Scientist: Which surface of this toxin from Pragia fontium does the nanobody cover? Here are the sequences.

Target: MLKSKEVRLTPKAISDLENIYRYSHREFGQIKAERYIRCIDAALNKLADFPQLGIHYFHLAKDLMGYKVESHIVFYRVQHDVISVLRVLHKSMDYAEYIP

Starting nanobody: QVQLQESGGGLVQPGGSLRLSCAASGFILRFYAMSWVRQAPGEGREWVSYIAVNGRNTYYADSVKGRFTIARDNVKNTLYLLMDSLKSDDTAVYYCARFRDSTPPYDDLSAMDVWGQGTQVTVSS

The two are predicted to dock like this:
């Protein structure tokens, strides 16, 4: 097994995650919001261990990968020692509007 | 408003221990890489420790390796520095700091965008 990569988040990915948490907390309460974020945390750790688990989104951007977690997709790129998380977008969003 | 507030400093004898706390407000700590930085009297700021966003990767300055432990409590939105086997050379004001983003080198002071006010640690007989 290869060494686990570091998970790095862009400023936009951080904002996405903060917005997801705040929305979930407001709409469903603390317990459900915490559970949802733990699912996302677990997915990020899994991608750190197995970076090729996602699927390619070549029509959106070069070398872009996506991994589905609950109602969201984690968009990321694999680099030498790093998983670079670019966005975390709801599955219903028009991804082209939010990915550079 | 984004803020960091350190506490837990004090006077301790050589060989003693302290636990520093850093309470974060205005942002969710679990989504940021964080560090501890210290400044001894008459010295510049010295990077001490780093914890990555996922909490799995931690790094320490050689001067504190094996004696200090960085930890994070995401529920309390609080960062910690457990300091053991303290020496007089550890006397300093200790700051916690947030990285602007998660990609900079772990000891790069210029990449830290939010700083606390600091807490004084004094190690003396």
């Amino acid at each position: 097994m290869l060494k686990s990569k570091e998970v790095r988040l862009t400023p936009k990915a951080i904002s996405d995650l903060e917005n997801i948490y705040r929305y979930s907390h407001r709409e469903f309460g603390q317990i459900k919001a915490e559970r949802y974020i733990r699912c996302i945390d677990a997915a990020l750790n899994k991608l750190a261990d197995f970076p090729q688990l996602g699927i390619h989104y070549f029509h959106l951007a070069k070398d872009l990968m996506g991994y589905k977690v609950e109602s969201h997709i984690v968009f990321y790129r694999v680099q030498h020692d790093v998983i670079s998380v670019l966005r975390v977008l709801h599955k219903s969003m028009d991804y082209a509007e939010y990915i550079p | 408003q984004v803020q960091l507030q350190e506490s837990g400093g004090g006077l301790v004898q050589p060989g003693g221990s302290l636990r520093l706390s850093c309470a974060a407000s205005g942002f969710i700590l679990r989504f940021y890489a964080m560090s501890w930085v210290r400044q001894a009297p008459g010295e510049g700021r010295e990077w001490v420790s780093y914890i990555a966003v996922n909490g799995r990767n931690t790094y320490y300055a050689d001067s504190v390796k094996g004696r200090f432990t960085i930890a994070r409590d995401n529920v309390k939105n609080t960062l910690y520095l457990l300091m053991d086997s303290l020496k007089s050379d550890d006397t300093a004001v200790y700051y916690c700091a947030r990285f602007r983003d998660s990609t900079p080198p772990y000891d790069d002071l210029s990449a830290m965008d939010v700083w606390g006010q600091g807490t004084q640690v004094t190690v003396s007989s």

Colleague: It covers a strand near the toxin's N-terminus and the neighbouring helices. The binder's CDR1 lies on a helical patch formed by target Ile14, Leu17, Glu18, Tyr21 and Ile37. CDR2 and CDR3 follow the strand from Glu6 to Leu9, and CDR2 also reaches target Ser4 and Asp49. Numbering is sequential along each chain and follows no antibody scheme. All structures and outcomes here are computed predictions, and none has been confirmed by experiment.

Scientist: What does F31M do in the binder's CDR1?

Colleague: It ranks worse than the starting design, which remains our baseline. Binder Phe31 rests against target Leu17, Glu18 and Ile37, whereas the methionine variant cannot be placed reliably on the toxin. A flat, rigid ring may fill this largely nonpolar patch better than a flexible chain.

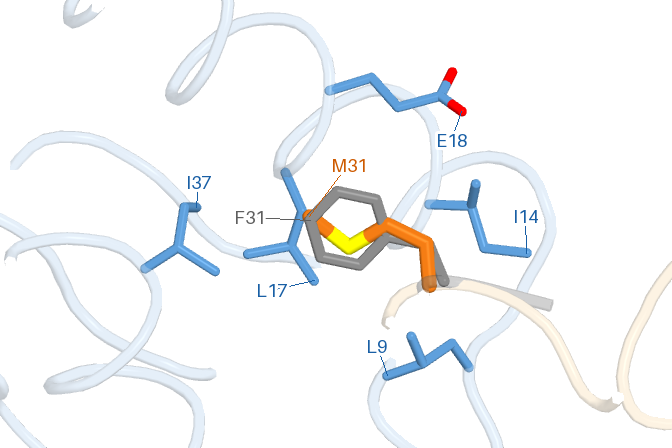
F31M beside target Leu9, Ile14, Leu17, Glu18 and Ile37, with the old side chain gray, the new one orange and target residues blue. Each close-up shows one of several predicted models, with close polar atoms joined by dashes; the text follows the consensus of the predictions, so the two can differ.

Scientist: And N57Y, in CDR2?

Colleague: Predicted affinity is about the same, so the baseline stays. Binder Asn57 only grazes target Glu6. Tyrosine lies along Ser4, Lys5 and Glu6 and hydrogen-bonds to the backbone of Ser4 and Lys5. Meanwhile, CDR3 loses packing against target Arg8 and Leu9, which may cancel the gain.

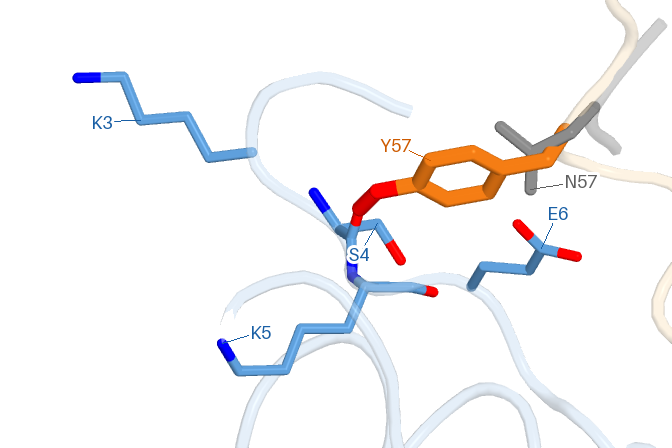
N57Y beside target Lys3, Ser4, Lys5 and Glu6.

Scientist: What about N57Q at the same position?

Colleague: That ranks far better and becomes the baseline. Binder Gln57 settles against target Glu6, as do binder Tyr50 and Ala52, and binder Asn54 gains a hydrogen bond to target Asn45. Binder Thr103 gives up its packing with target Arg8. Glutamine carries the same amide one carbon farther out, and that reach may help the whole loop seat.

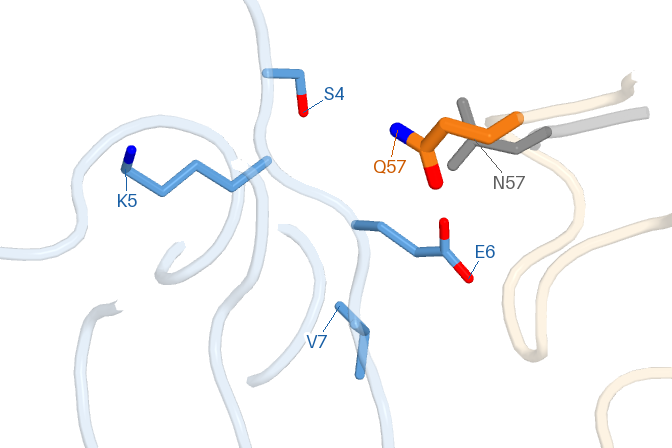
N57Q with target Ser4, Lys5, Glu6 and Val7.

Scientist: How does Q57S compare?

Colleague: Predicted affinity is far lower. Serine still touches target Glu6, and binder Tyr32 even gains a hydrogen bond to target Glu18, so the contacts don't explain the drop. Serine may simply be too short to stand in for glutamine.

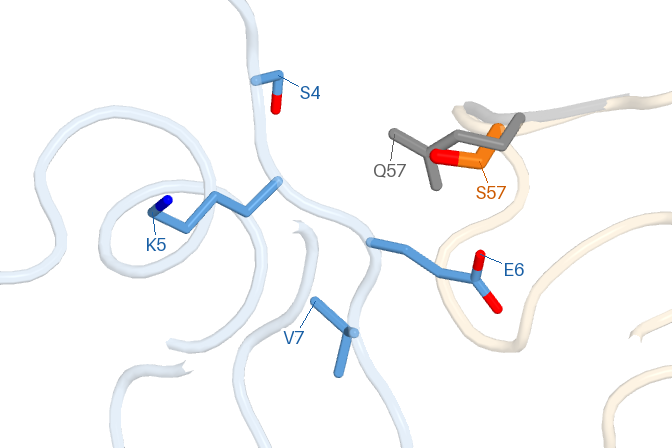
Q57S next to target Ser4 through Val7.

Scientist: Back in CDR1, what happens with F31Y?

Colleague: The variant ranks far worse. In the baseline, binder Phe31 nestles among target Ile14, Leu17, Glu18 and Ile37, but with tyrosine the complex has no dependable arrangement. The only addition is a hydroxyl, so I infer that the patch lacks either room or a hydrogen-bond partner for it.

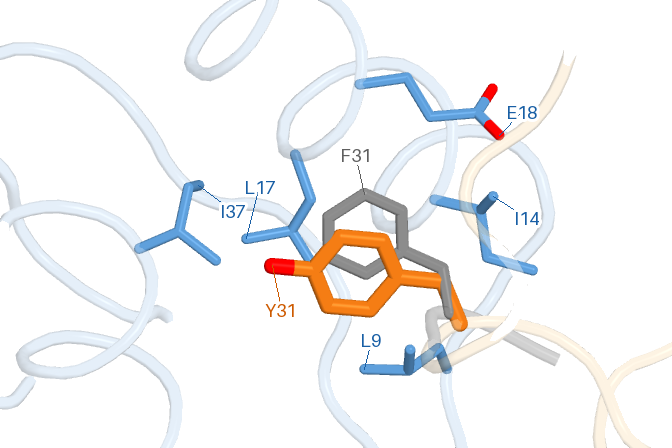
F31Y among target Leu9, Ile14, Leu17, Glu18 and Ile37.

Scientist: And I28M, in the same loop?

Colleague: Predicted affinity is higher, and Met28 joins Gln57 in the baseline. Both isoleucine and methionine lean on target Tyr21. Nearby, binder Phe31 now reaches target Leu9, while binder Arg30 leaves target Ile37. An unbranched chain may keep hold of the tyrosine ring while letting CDR1 settle more comfortably.

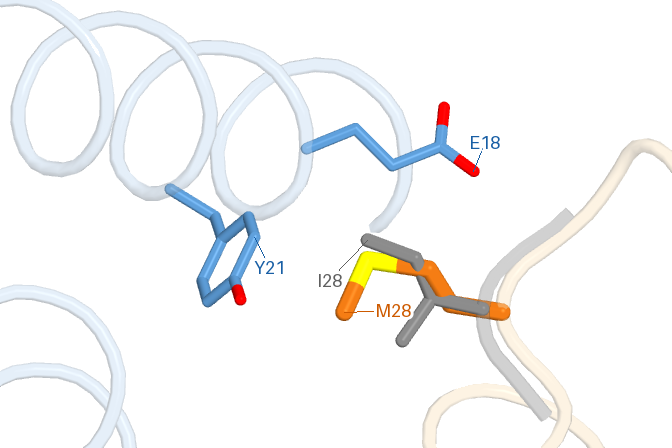
I28M beside target Glu18 and Tyr21.

Scientist: What does R30Y do?

Colleague: It ranks worse. Binder Arg30 forms salt bridges with Glu34 and Asp41 on a target helix. Tyrosine lies against Ile37 and Asp41 but has no charge to offer, and binder Thr103 loses its backbone hydrogen bond to target Arg8. This acidic stretch seems to prefer a positive partner over extra packing.

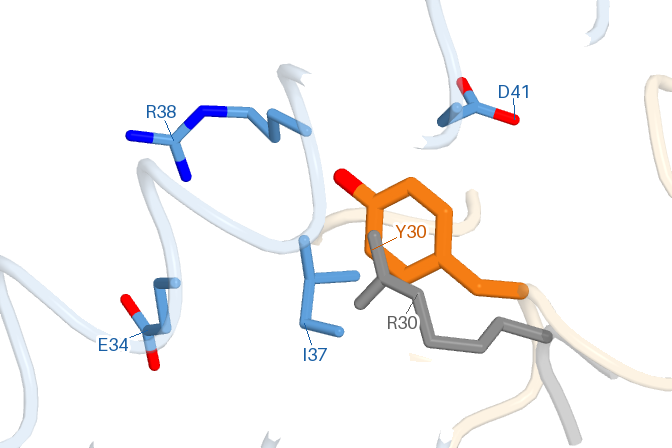
R30Y with target Glu34, Ile37, Arg38 and Asp41.

Scientist: How does R56N fare in CDR2?

Colleague: It has far lower predicted affinity. Binder Arg56 makes a salt bridge with target Asp49, hydrogen-bonds to Ser4 and the Asn45 backbone, and lies along Asn45. Asparagine keeps only the Ser4 bond, and binder Asn54 also lets go of Asn45. Spanning from the target's loop to its helix probably takes arginine's length and charge.

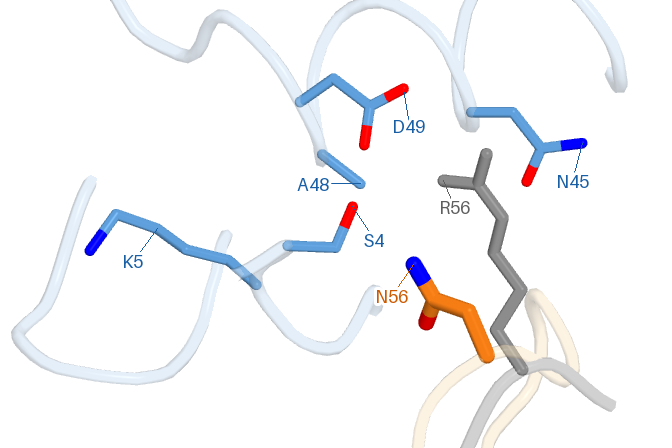
R56N near target Ser4, Asn45, Ala48 and Asp49.

Scientist: And R56Q/R100N, which edits both CDR2 and CDR3?

Colleague: The pair ranks far worse. Neither new residue holds a lasting contact with the toxin, so the salt bridge to target Asp49 and the bonds to Ser4 and Asn45 disappear. Binder Arg100 only brushes target Pro11, which makes position 56 the likelier cause, though this variant cannot separate the edits.

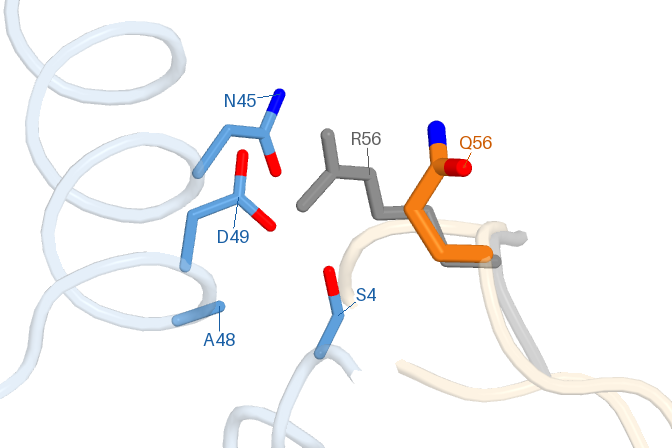
R56Q near target Ser4, Asn45, Ala48 and Asp49.

Scientist: What about N54S/R56L?

Colleague: Predicted affinity is far lower, and the nanobody's placement becomes uncertain. The edits remove the binder side chains that hydrogen-bond to target Asn45, along with the charge that pairs with Asp49. Leucine cannot supply those polar interactions and serine may fall short, but each edit's share is unknown.

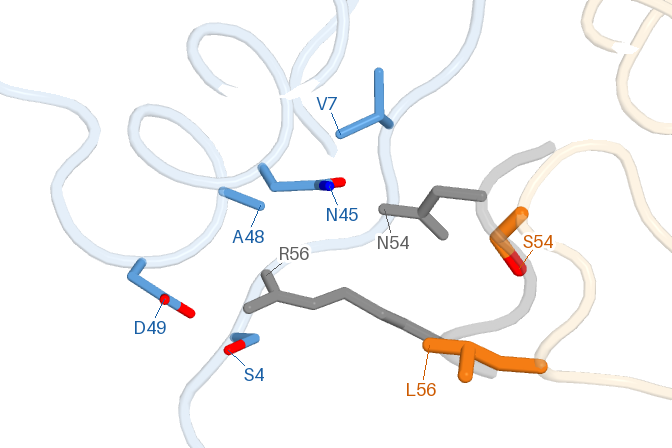
N54S/R56L with target Ser4, Val7, Asn45, Ala48 and Asp49.

Scientist: What if Q57N puts the starting residue back?

Colleague: It ranks worse, so glutamine stays. Asparagine still meets target Glu6, but in CDR3, Ser102 loses its hydrogen bond to the target's Leu9 backbone and Thr103 its backbone bond to Arg8. New packing appears elsewhere, apparently without compensating. Side-chain length here may affect how the binder lines up along the strand.

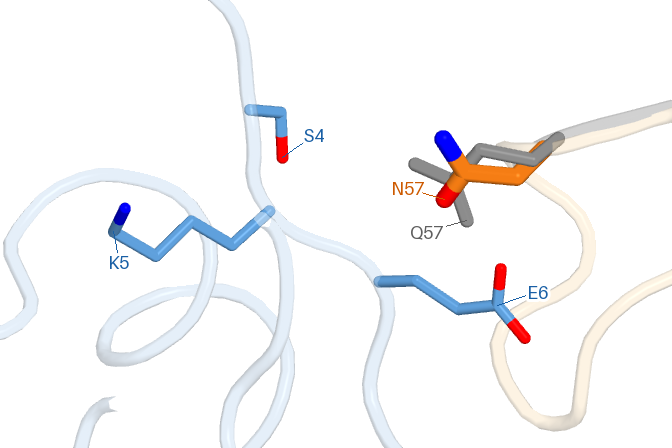
Q57N beside target Ser4, Lys5 and Glu6.

Scientist: How does Y32W/N54S do?

Colleague: It ranks far worse than the baseline. There, binder Tyr32 sits against target Ile14 and binder Asn54 bonds to target Asn45, while the variant gives no trustworthy structure to compare. Tryptophan could crowd the helix, or serine could miss the hydrogen bond, and either might be responsible.

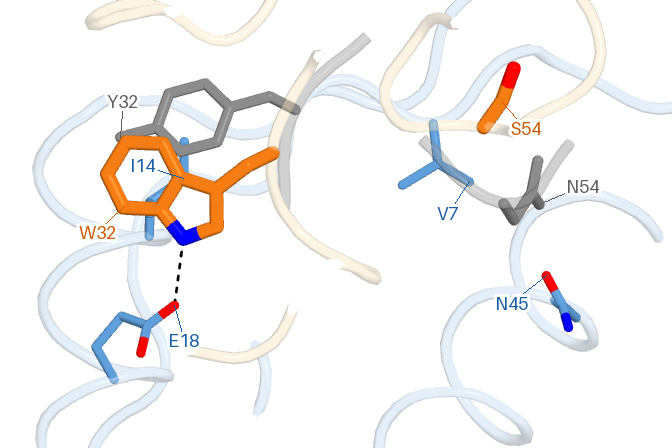
Y32W/N54S with target Val7, Ile14, Glu18 and Asn45.

Scientist: And A33Q/P104A, in CDR1 and CDR3?

Colleague: Predicted affinity is higher, and both edits enter the baseline. Binder Ala33 has no stable contact, whereas Gln33 reaches target Arg8. Binder Pro104 only skims that arginine, but Ala104 hydrogen-bonds to it through the backbone. Binder Val53 also picks up target Val7. In exchange, Asp101 leaves target Pro11, and Arg8 loses its packing with Ser102 and its bond to Thr103. Replacing proline frees the backbone and glutamine adds reach, but neither edit can be credited alone.

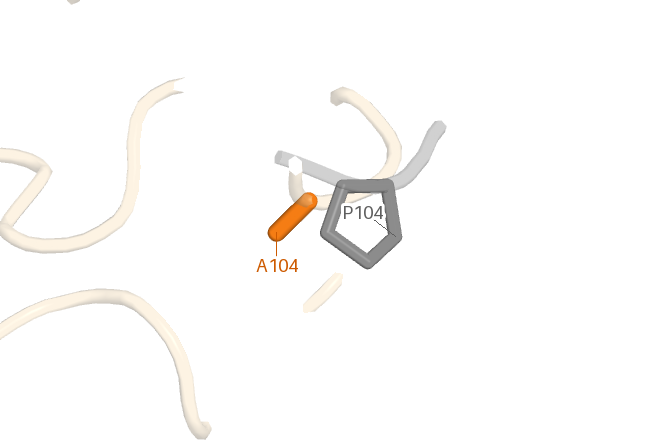
P104A, with no target residue near enough to be drawn.

Scientist: What comes of N54Y/Q57H in CDR2?

Colleague: That variant ranks far worse. Binder Tyr54 spreads over target Val7, Leu9, Asp41, Leu44 and Asn45, hydrogen-bonding to Asp41 and, backbone to backbone, to Val7. Binder His57 touches target Lys5 and Glu6 and bonds to the Ser4 backbone. However, the bonds from binder Asn54 to Asn45 and from Arg56 to Ser4 are gone, and these may matter more than the additions.

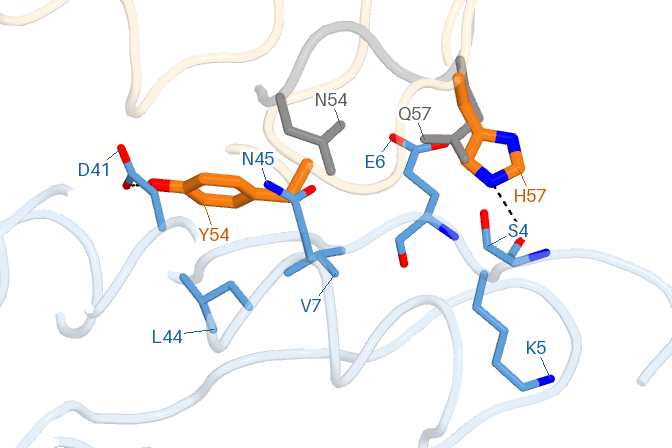
N54Y/Q57H with target Ser4 through Val7, Asp41, Leu44 and Asn45.

Scientist: And N54Y by itself?

Colleague: Predicted affinity is again far lower, so this edit is enough to cause a large drop. Tyrosine still bonds to target Asp41 and the Val7 backbone, while the side-chain bond to Asn45 is lost. Binder Gly55 gains a backbone bond to Asn45, but Arg56 loses its packing there and its bond to target Ser4. The bulky ring plausibly disturbs that arginine.

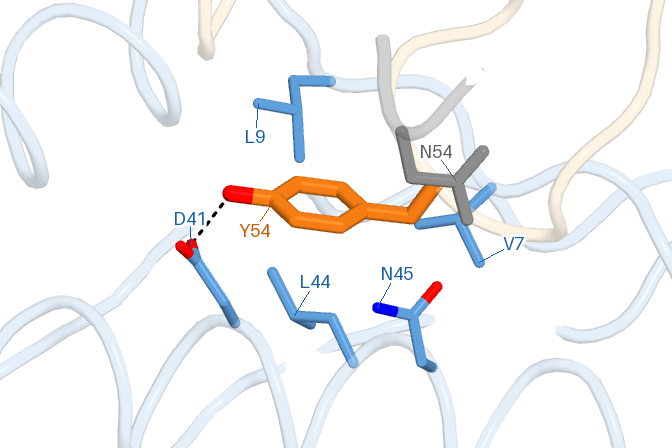
N54Y among target Val7, Leu9, Asp41, Leu44 and Asn45.

Scientist: What does Q33W do in CDR1?

Colleague: It ranks worse. Binder Gln33 lies against target Arg8, whereas tryptophan turns to Glu6 and hydrogen-bonds to the Val7 backbone. Binder Tyr50 and Ala52 lose their hold on Glu6, although Tyr59 gains a bond to it. The large ring seems to compete with CDR2 for the same part of the strand.

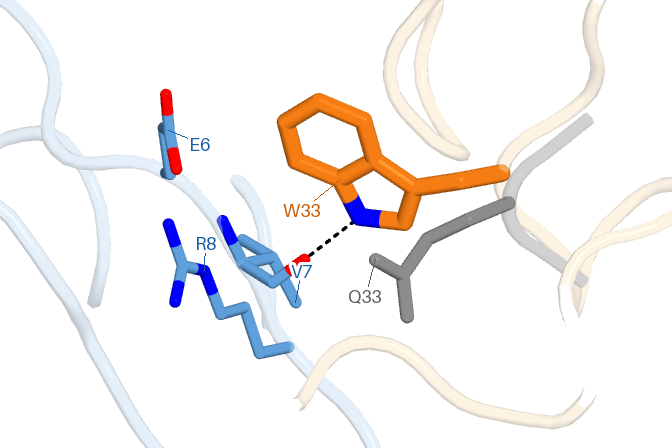
Q33W beside target Glu6, Val7 and Arg8.

Scientist: How about R30H/A52N?

Colleague: Its predicted affinity is far lower, with no reliable binding geometry. Histidine is shorter than arginine and mostly neutral, so it is unlikely to keep binder Arg30's salt bridges to target Glu34 and Asp41. Asparagine may also be too large where binder Ala52 fits against target Glu6. The two effects cannot be told apart here.

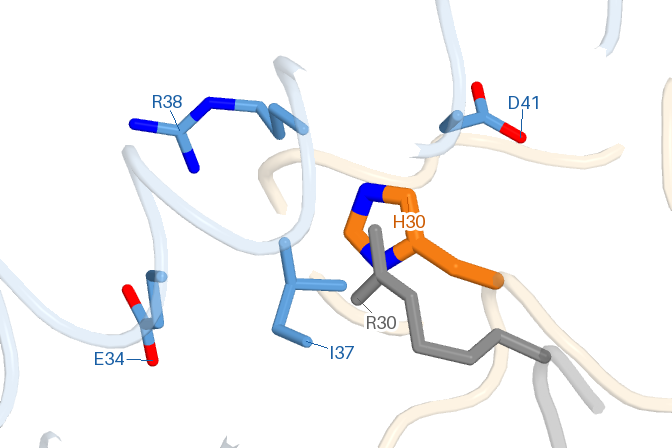
R30H near target Glu34, Ile37, Arg38 and Asp41.

Scientist: And Y32L?

Colleague: Leucine ranks far worse. Like binder Tyr32, it contacts target Ile14, and binder Met28 adds a contact with target Glu18, so the contacts offer no clear reason. Tyrosine's shape or hydroxyl may matter, since it hydrogen-bonds to Glu18 in some other variants.

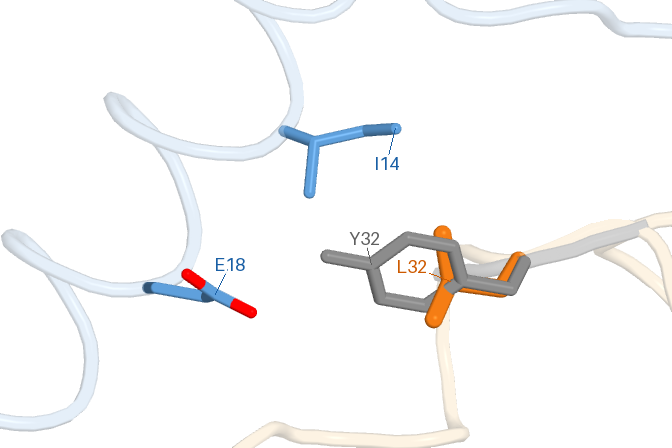
Y32L beside target Ile14 and Glu18.

Scientist: What does Q57S do on the current baseline?

Colleague: Predicted affinity is far lower, as it is on the earlier one. Serine stays against target Glu6, while binder Val53 shifts from target Val7 to Leu9, Asn54 meets Val7 and Ser102 regains packing with Arg8. Those shifts don't account for so large a loss, but the preference for glutamine holds in both settings.

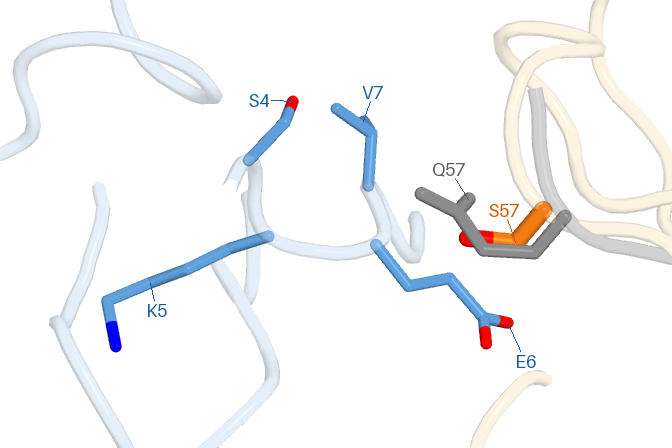
Q57S with target Ser4, Lys5, Glu6 and Val7.

Scientist: Which design ranks best overall?

Colleague: The one carrying I28M/A33Q/N57Q/P104A. It ranks far better than the start, and its interface is predicted with confidence.

Its sequence is: QVQLQESGGGLVQPGGSLRLSCAASGFMLRFYQMSWVRQAPGEGREWVSYIAVNGRQTYYADSVKGRFTIARDNVKNTLYLLMDSLKSDDTAVYYCARFRDSTAPYDDLSAMDVWGQGTQVTVSS

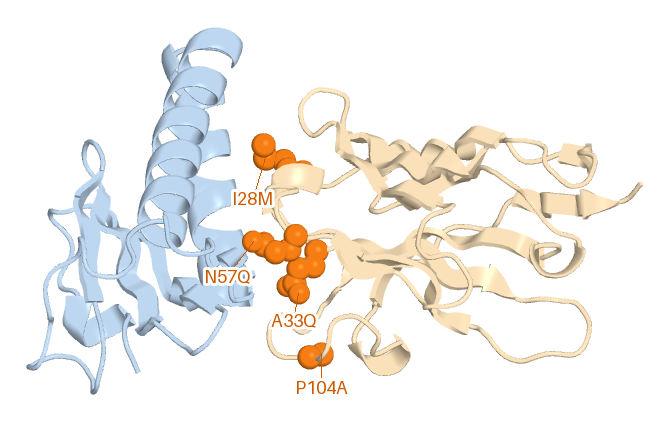
The whole final complex, with the target pale blue, the binder pale orange and the side chains that differ from the start as orange spheres.

Scientist: So what does this target want from a binder?

Colleague: In CDR1, the predictions favor Phe31 in the patch formed by target Leu9, Ile14, Leu17, Glu18 and Ile37, flanked by Tyr32 on target Ile14 and a flexible Met28 on target Tyr21. They also favor a positive Arg30 facing target Glu34 and Asp41, even with the target's own Arg38 close by.

In CDR2, they favor polar side chains of the proper length: a compact Asn54 for target Asn45, a long, charged Arg56 linking target Ser4 and Asp49, and Gln57 on target Glu6 alongside binder Tyr50 and Ala52. Along the strand, binder Ser102 hydrogen-bonds to target Arg8 and Leu9, and binder Gln33 and Ala104 are favored as a pair around Arg8.

The predictions argue against methionine or tyrosine at binder position 31, leucine at 32, giving up the arginine at 30 or 56, shortening Gln57, and placing large rings at 33 or 54. On this surface, a bulkier residue can touch more of the toxin and still lower predicted affinity, apparently by displacing its neighbours' contacts.